# Tuning a minibinder against prefoldin subunit beta

The target was prefoldin subunit beta from a Candidatus Aenigmatarchaeota archaeon.

Target sequence: MSELENLIGHLQMQNQQLQSLMMQKQTLMMQSKEIEKALEHVELATDDIYRSVGPILIKTSASDVKSQLEEEKEELDIKIKTLESQEKRLKDKLKENQEKIQNMMPAGQGG

Starting binder: MTEEQFRHAMTLANMINDPAIRQRMQRLVREGFEAAKGMSDAETDELVRKLMNAALNYIGEEAMQ

Every structure and every effect on binding here was computed, not measured.

## The binder's third helix and the loop at position 17

With E46→A/M64→F, the first trial, predicted affinity decreased. Binder A46 gave up a faint touch on target Q109, while F64 extended methionine's contact with target K91 to L94 and K95. Elsewhere, binder D45 gained target P106, but L56 lost target I101 and N57 lost its hydrogen bond to target Q102. Perhaps the ring shifted the helix, though neither replacement was tested alone.

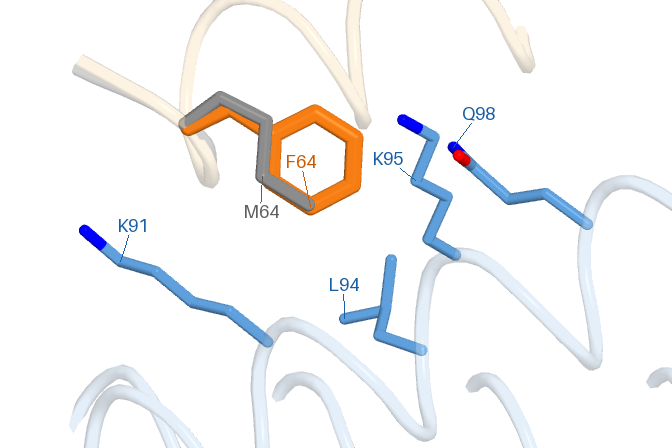
M64→F beside target K91, L94, K95 and Q98, with the old side chain gray, the new one orange and target residues blue. Throughout, dashed lines are the polar contacts of just the one model drawn; the text goes by what most predictions agree on, which may be fewer bonds.

Introducing N17→S/R49→Q lowered the expected affinity. In the binder's loop, serine preserved the hydrogen bond to target Q19. Glutamine, shorter than arginine, still reached target M105 and bonded to the P106 backbone, but no longer nestled against the proline, a possible cost.

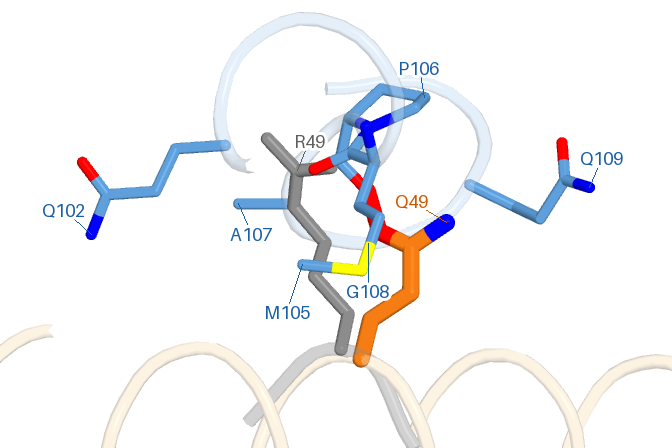
R49→Q with target Q102 and M105 through Q109.

For E46→R, computed binding was essentially unaltered. Glutamate had grazed target Q109 and arginine merely grazed target G108, so reversing the charge seemed to matter little at this fringe.

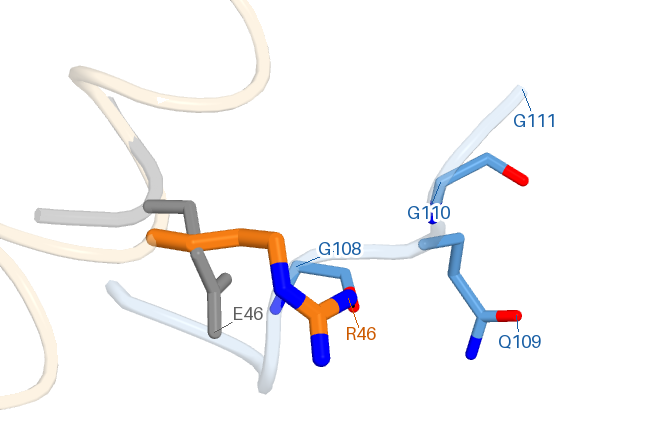
E46→R near target G108 through G111.

Grafting E46→N/R49→F onto the parent, our best design so far, greatly loosened its predicted grip, and no reliable complex emerged. Phenylalanine could not supply arginine's hydrogen bond to the target P106 backbone, and its rigid ring may have fitted poorly, but the pair's effects could not be separated.

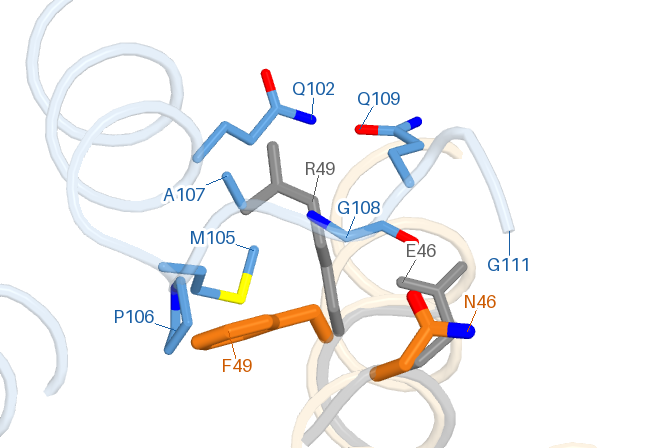
R49→F/E46→N laid onto the parent's pose, near target Q102, M105 through Q109, and G111.

## The first helix and its partners on the third

Here R7→Y lowered predicted binding. The binder's arginine had formed a salt bridge with target E5, whereas uncharged tyrosine found no lasting partner. A positive charge evidently suited this spot.

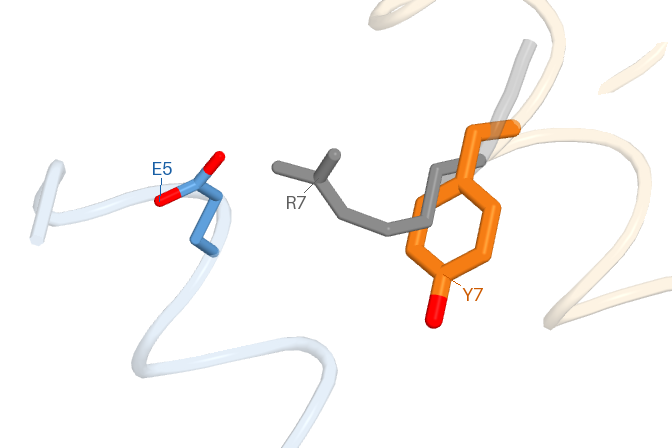
R7→Y opposite target E5.

The binder with M15→Q was expected to bind far less avidly than the parent, and it could not be placed with confidence. Methionine had lain against target L11, Q12 and N15. Glutamine has a similar length but a polar tip, probably costly to bury beside the leucine.

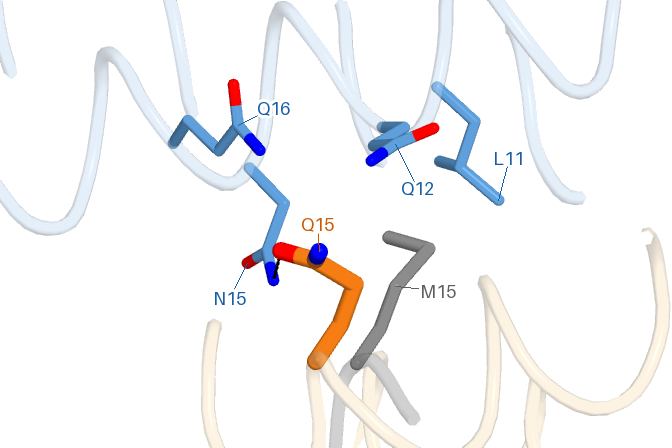
M15→Q among target L11, Q12, N15 and Q16.

With E46→K/A63→S, predicted affinity fell. Binder K46 made no stable contact, and S63 only brushed target L18, K91 and L94, where alanine had rested against L94. A hydroxyl may have suited those leucines poorly. The binder also lost R7's salt bridge and M64's contact with target K91.

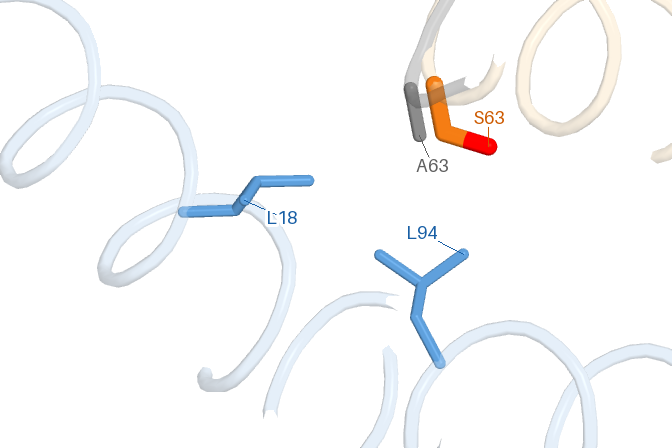
A63→S near target L18 and L94.

Introducing T11→S/R49→L sharply lowered the modelled affinity and left the binding arrangement uncertain. Serine lacked the methyl of the threonine that had met target I8, and leucine could not hydrogen-bond to the target P106 backbone. Either change, or both, could have been responsible.

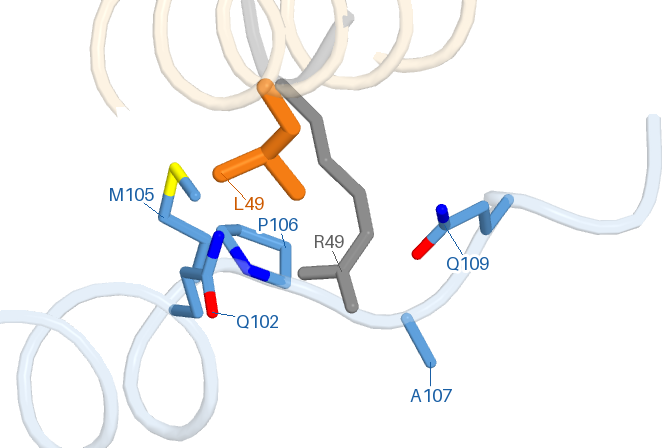
R49→L laid onto the parent's pose, beside target Q102, M105, P106, A107 and Q109.

## The third helix along target Q98 and M105

For L56→Q, computed binding was much weaker, with no trustworthy pose. The binder's leucine had fitted against target Q98, I101 and Q102, while its backbone bonded to Q98. Putting an amide there presumably spoiled a hydrophobic contact with I101.

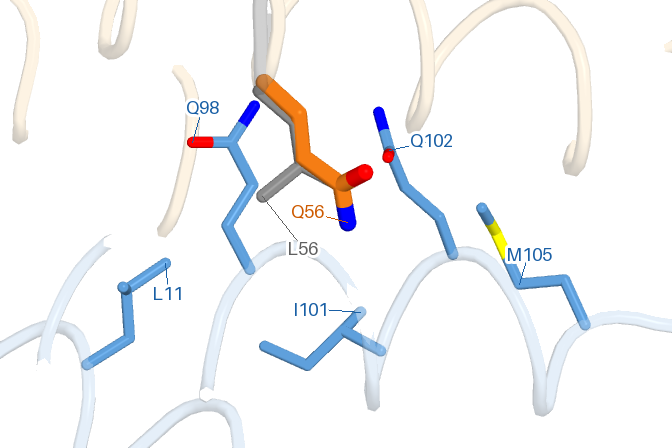
L56→Q laid onto the parent's pose, among target L11, Q98, I101, Q102 and M105.

Grafting G60→V onto the parent improved its predicted grip. Glycine had scarcely reached target Q98, and valine settled against it, plausibly filling a gap. The contacts around it shifted too: binder N57 now hydrogen-bonded to Q98, M64 reached target K95 and D45 met target P106, while L56 let go of Q98 and T11 of target I8. This variant became the parent.

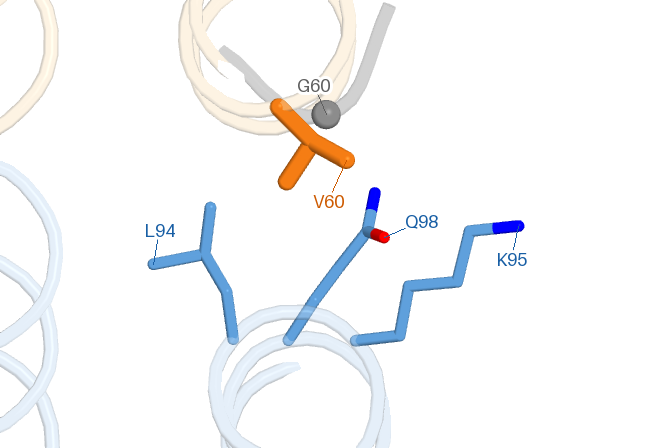
G60→V facing target L94, K95 and Q98.

Here M15→L/R49→Q reduced predicted binding. Binder L15 kept target Q12 but lost L11, suggesting that methionine's unbranched reach mattered as well as its greasiness. Binder Q49 retained target M105 and exchanged G108 and Q109 for A107. Neither replacement could be singled out.

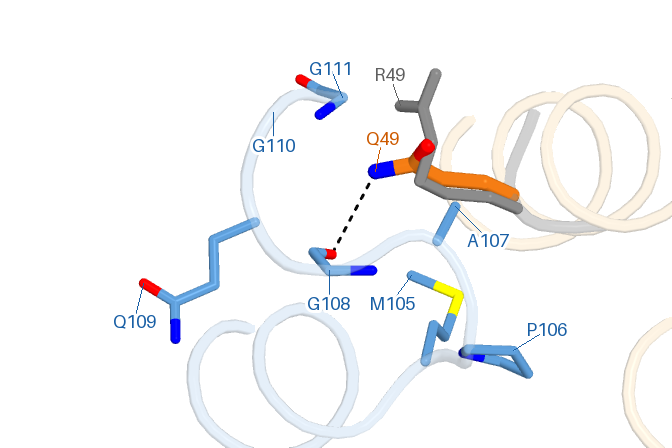
R49→Q alongside target M105 through G111.

## The loop and the length of the third helix

The binder with N17→Q was expected to bind about as avidly as the parent. Asparagine now only skimmed target Q19. The longer glutamine leaned against it, but the closer contact earned nothing apparent.

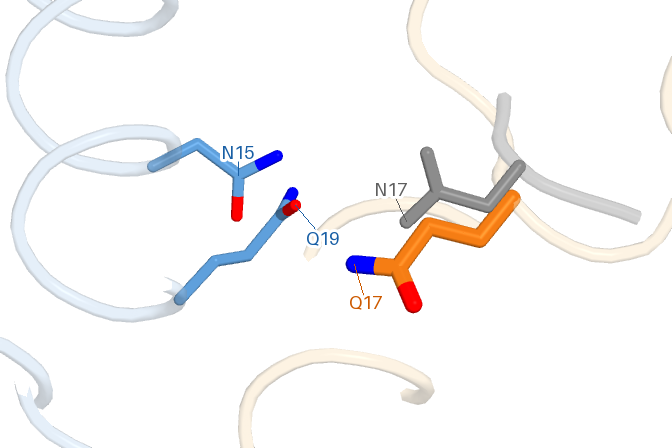
N17→Q near target N15 and Q19.

With E46→R/L56→T, predicted affinity dropped steeply. Binder R46 had no consistent partner, and T56 met target Q98 in place of I101. Binder M52 also moved from target M105 to L4, and new contacts from H8 and R49 did not compensate. Since E46→R had been neutral on the earlier parent, the shorter, more polar threonine was the likelier cause.

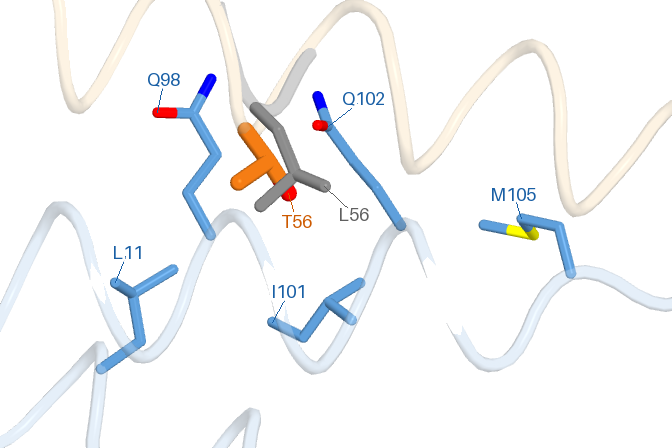
L56→T among target L11, Q98, I101, Q102 and M105.

Introducing A63→V kept the modelled affinity roughly level. In this parent, alanine lay just within reach of target N15, L18, M22, K91 and L94. Valine made firmer contact with L18, so there seemed to be room for a larger nonpolar group, but no clear reward.

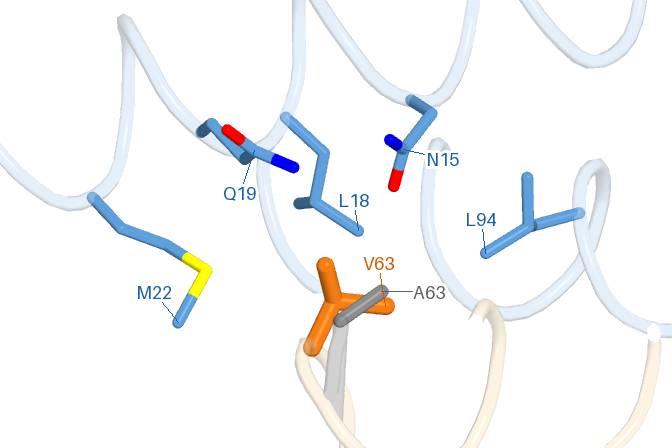
A63→V surrounded by target N15, L18, Q19, M22 and L94.

For N17→H, computed binding was about unchanged. The binder's histidine both rested against target Q19 and hydrogen-bonded to it, where asparagine had hardly engaged. Such a bond may gain little when it merely replaces bonds to water.

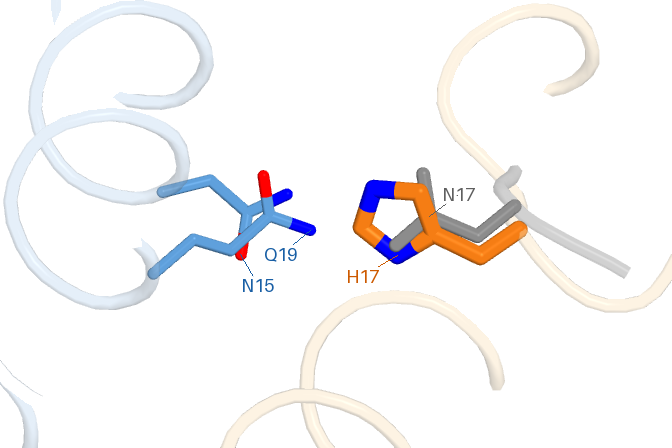
N17→H near target N15 and Q19.

Grafting E46→R/R49→A onto the parent tightened its predicted grip. Binder R46 only brushed target A107, while A49 kept target M105 and gave up arginine's contacts with G108 and Q109. The contacts alone did not explain the gain. Alanine favors helices and may have sat more easily by M105 than the longer residues tried there, but it was never tested alone. Both replacements were carried forward.

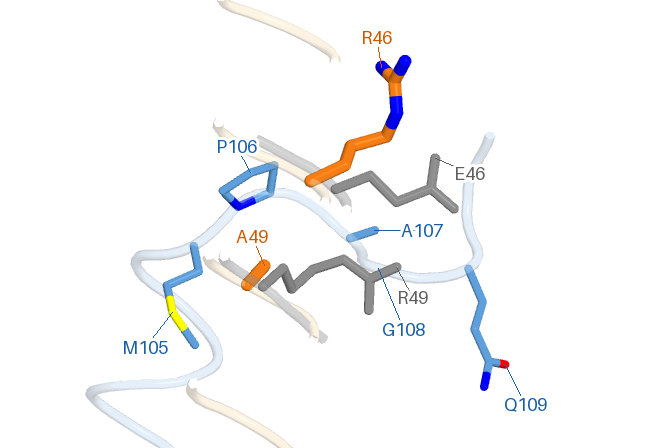
R49→A/E46→R beside target M105 through Q109.

## The first helix at target E5

Here E4→R/H8→M held predicted binding about steady. Binder E4 had sat close to the like charge of target E5, and arginine instead lay against that residue. Binder M8 covered target L4, E5 and I8, just as histidine had. Removing the apparent repulsion brought no net benefit in this pair, and the parent was kept.

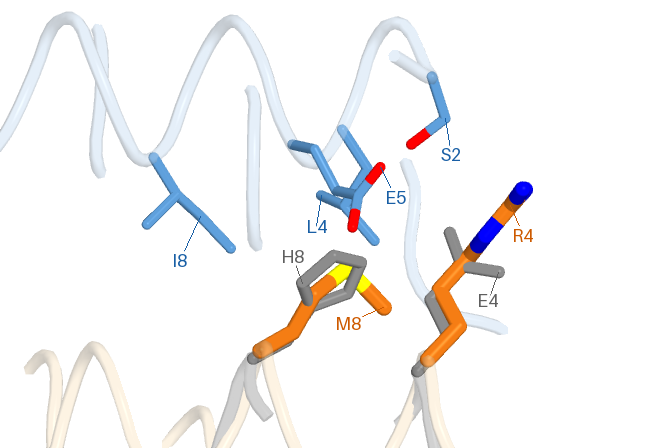
H8→M/E4→R facing target S2, L4, E5 and I8.

## What the target wants

The best design came from the sixteenth trial and carried E46→R/R49→A/G60→V. It was predicted to bind far better than the starting binder, with a confidently modelled interface.

Final binder: MTEEQFRHAMTLANMINDPAIRQRMQRLVREGFEAAKGMSDAETDRLVAKLMNAALNYIVEEAMQ

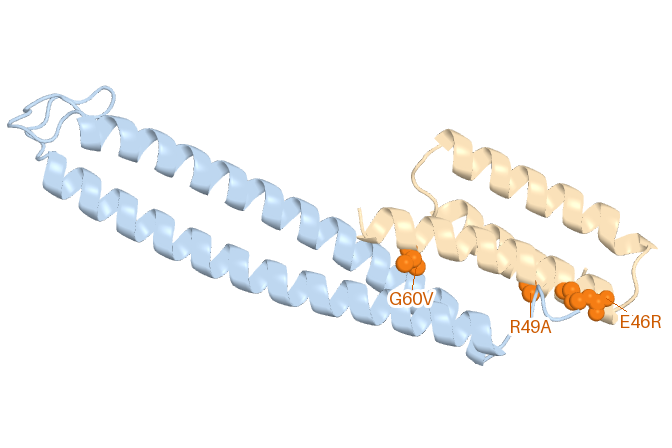
The final complex, with the target pale blue, the binder pale orange and the side chains changed from the start as orange spheres.

On the binder's first helix, the predictions favored a positive R7 opposite target E5 and a long, flexible, nonpolar M15 against target L11, Q12 and N15. Binder H8 and L12 completed the cover over target I8.

On the third helix, they favored hydrophobic L56 against target I101 and compact V60 against target Q98, which also hydrogen-bonded to binder N57. Binder M52 and a small A49 met target M105, the alanine supported only in combination with R46. Binder M64 lay along target K91 and K95.

The predictions argued most strongly against polar side chains at binder positions 15 and 56, and also against losing the charge at 7. Phenylalanine, leucine or glutamine at 49, serine at 11 or 63, and phenylalanine at 64 appeared only in unfavorable pairs, so they warrant caution. Binder positions 17 and 46 looked tolerant, and extra contact at 17 or 63 brought no predicted gain.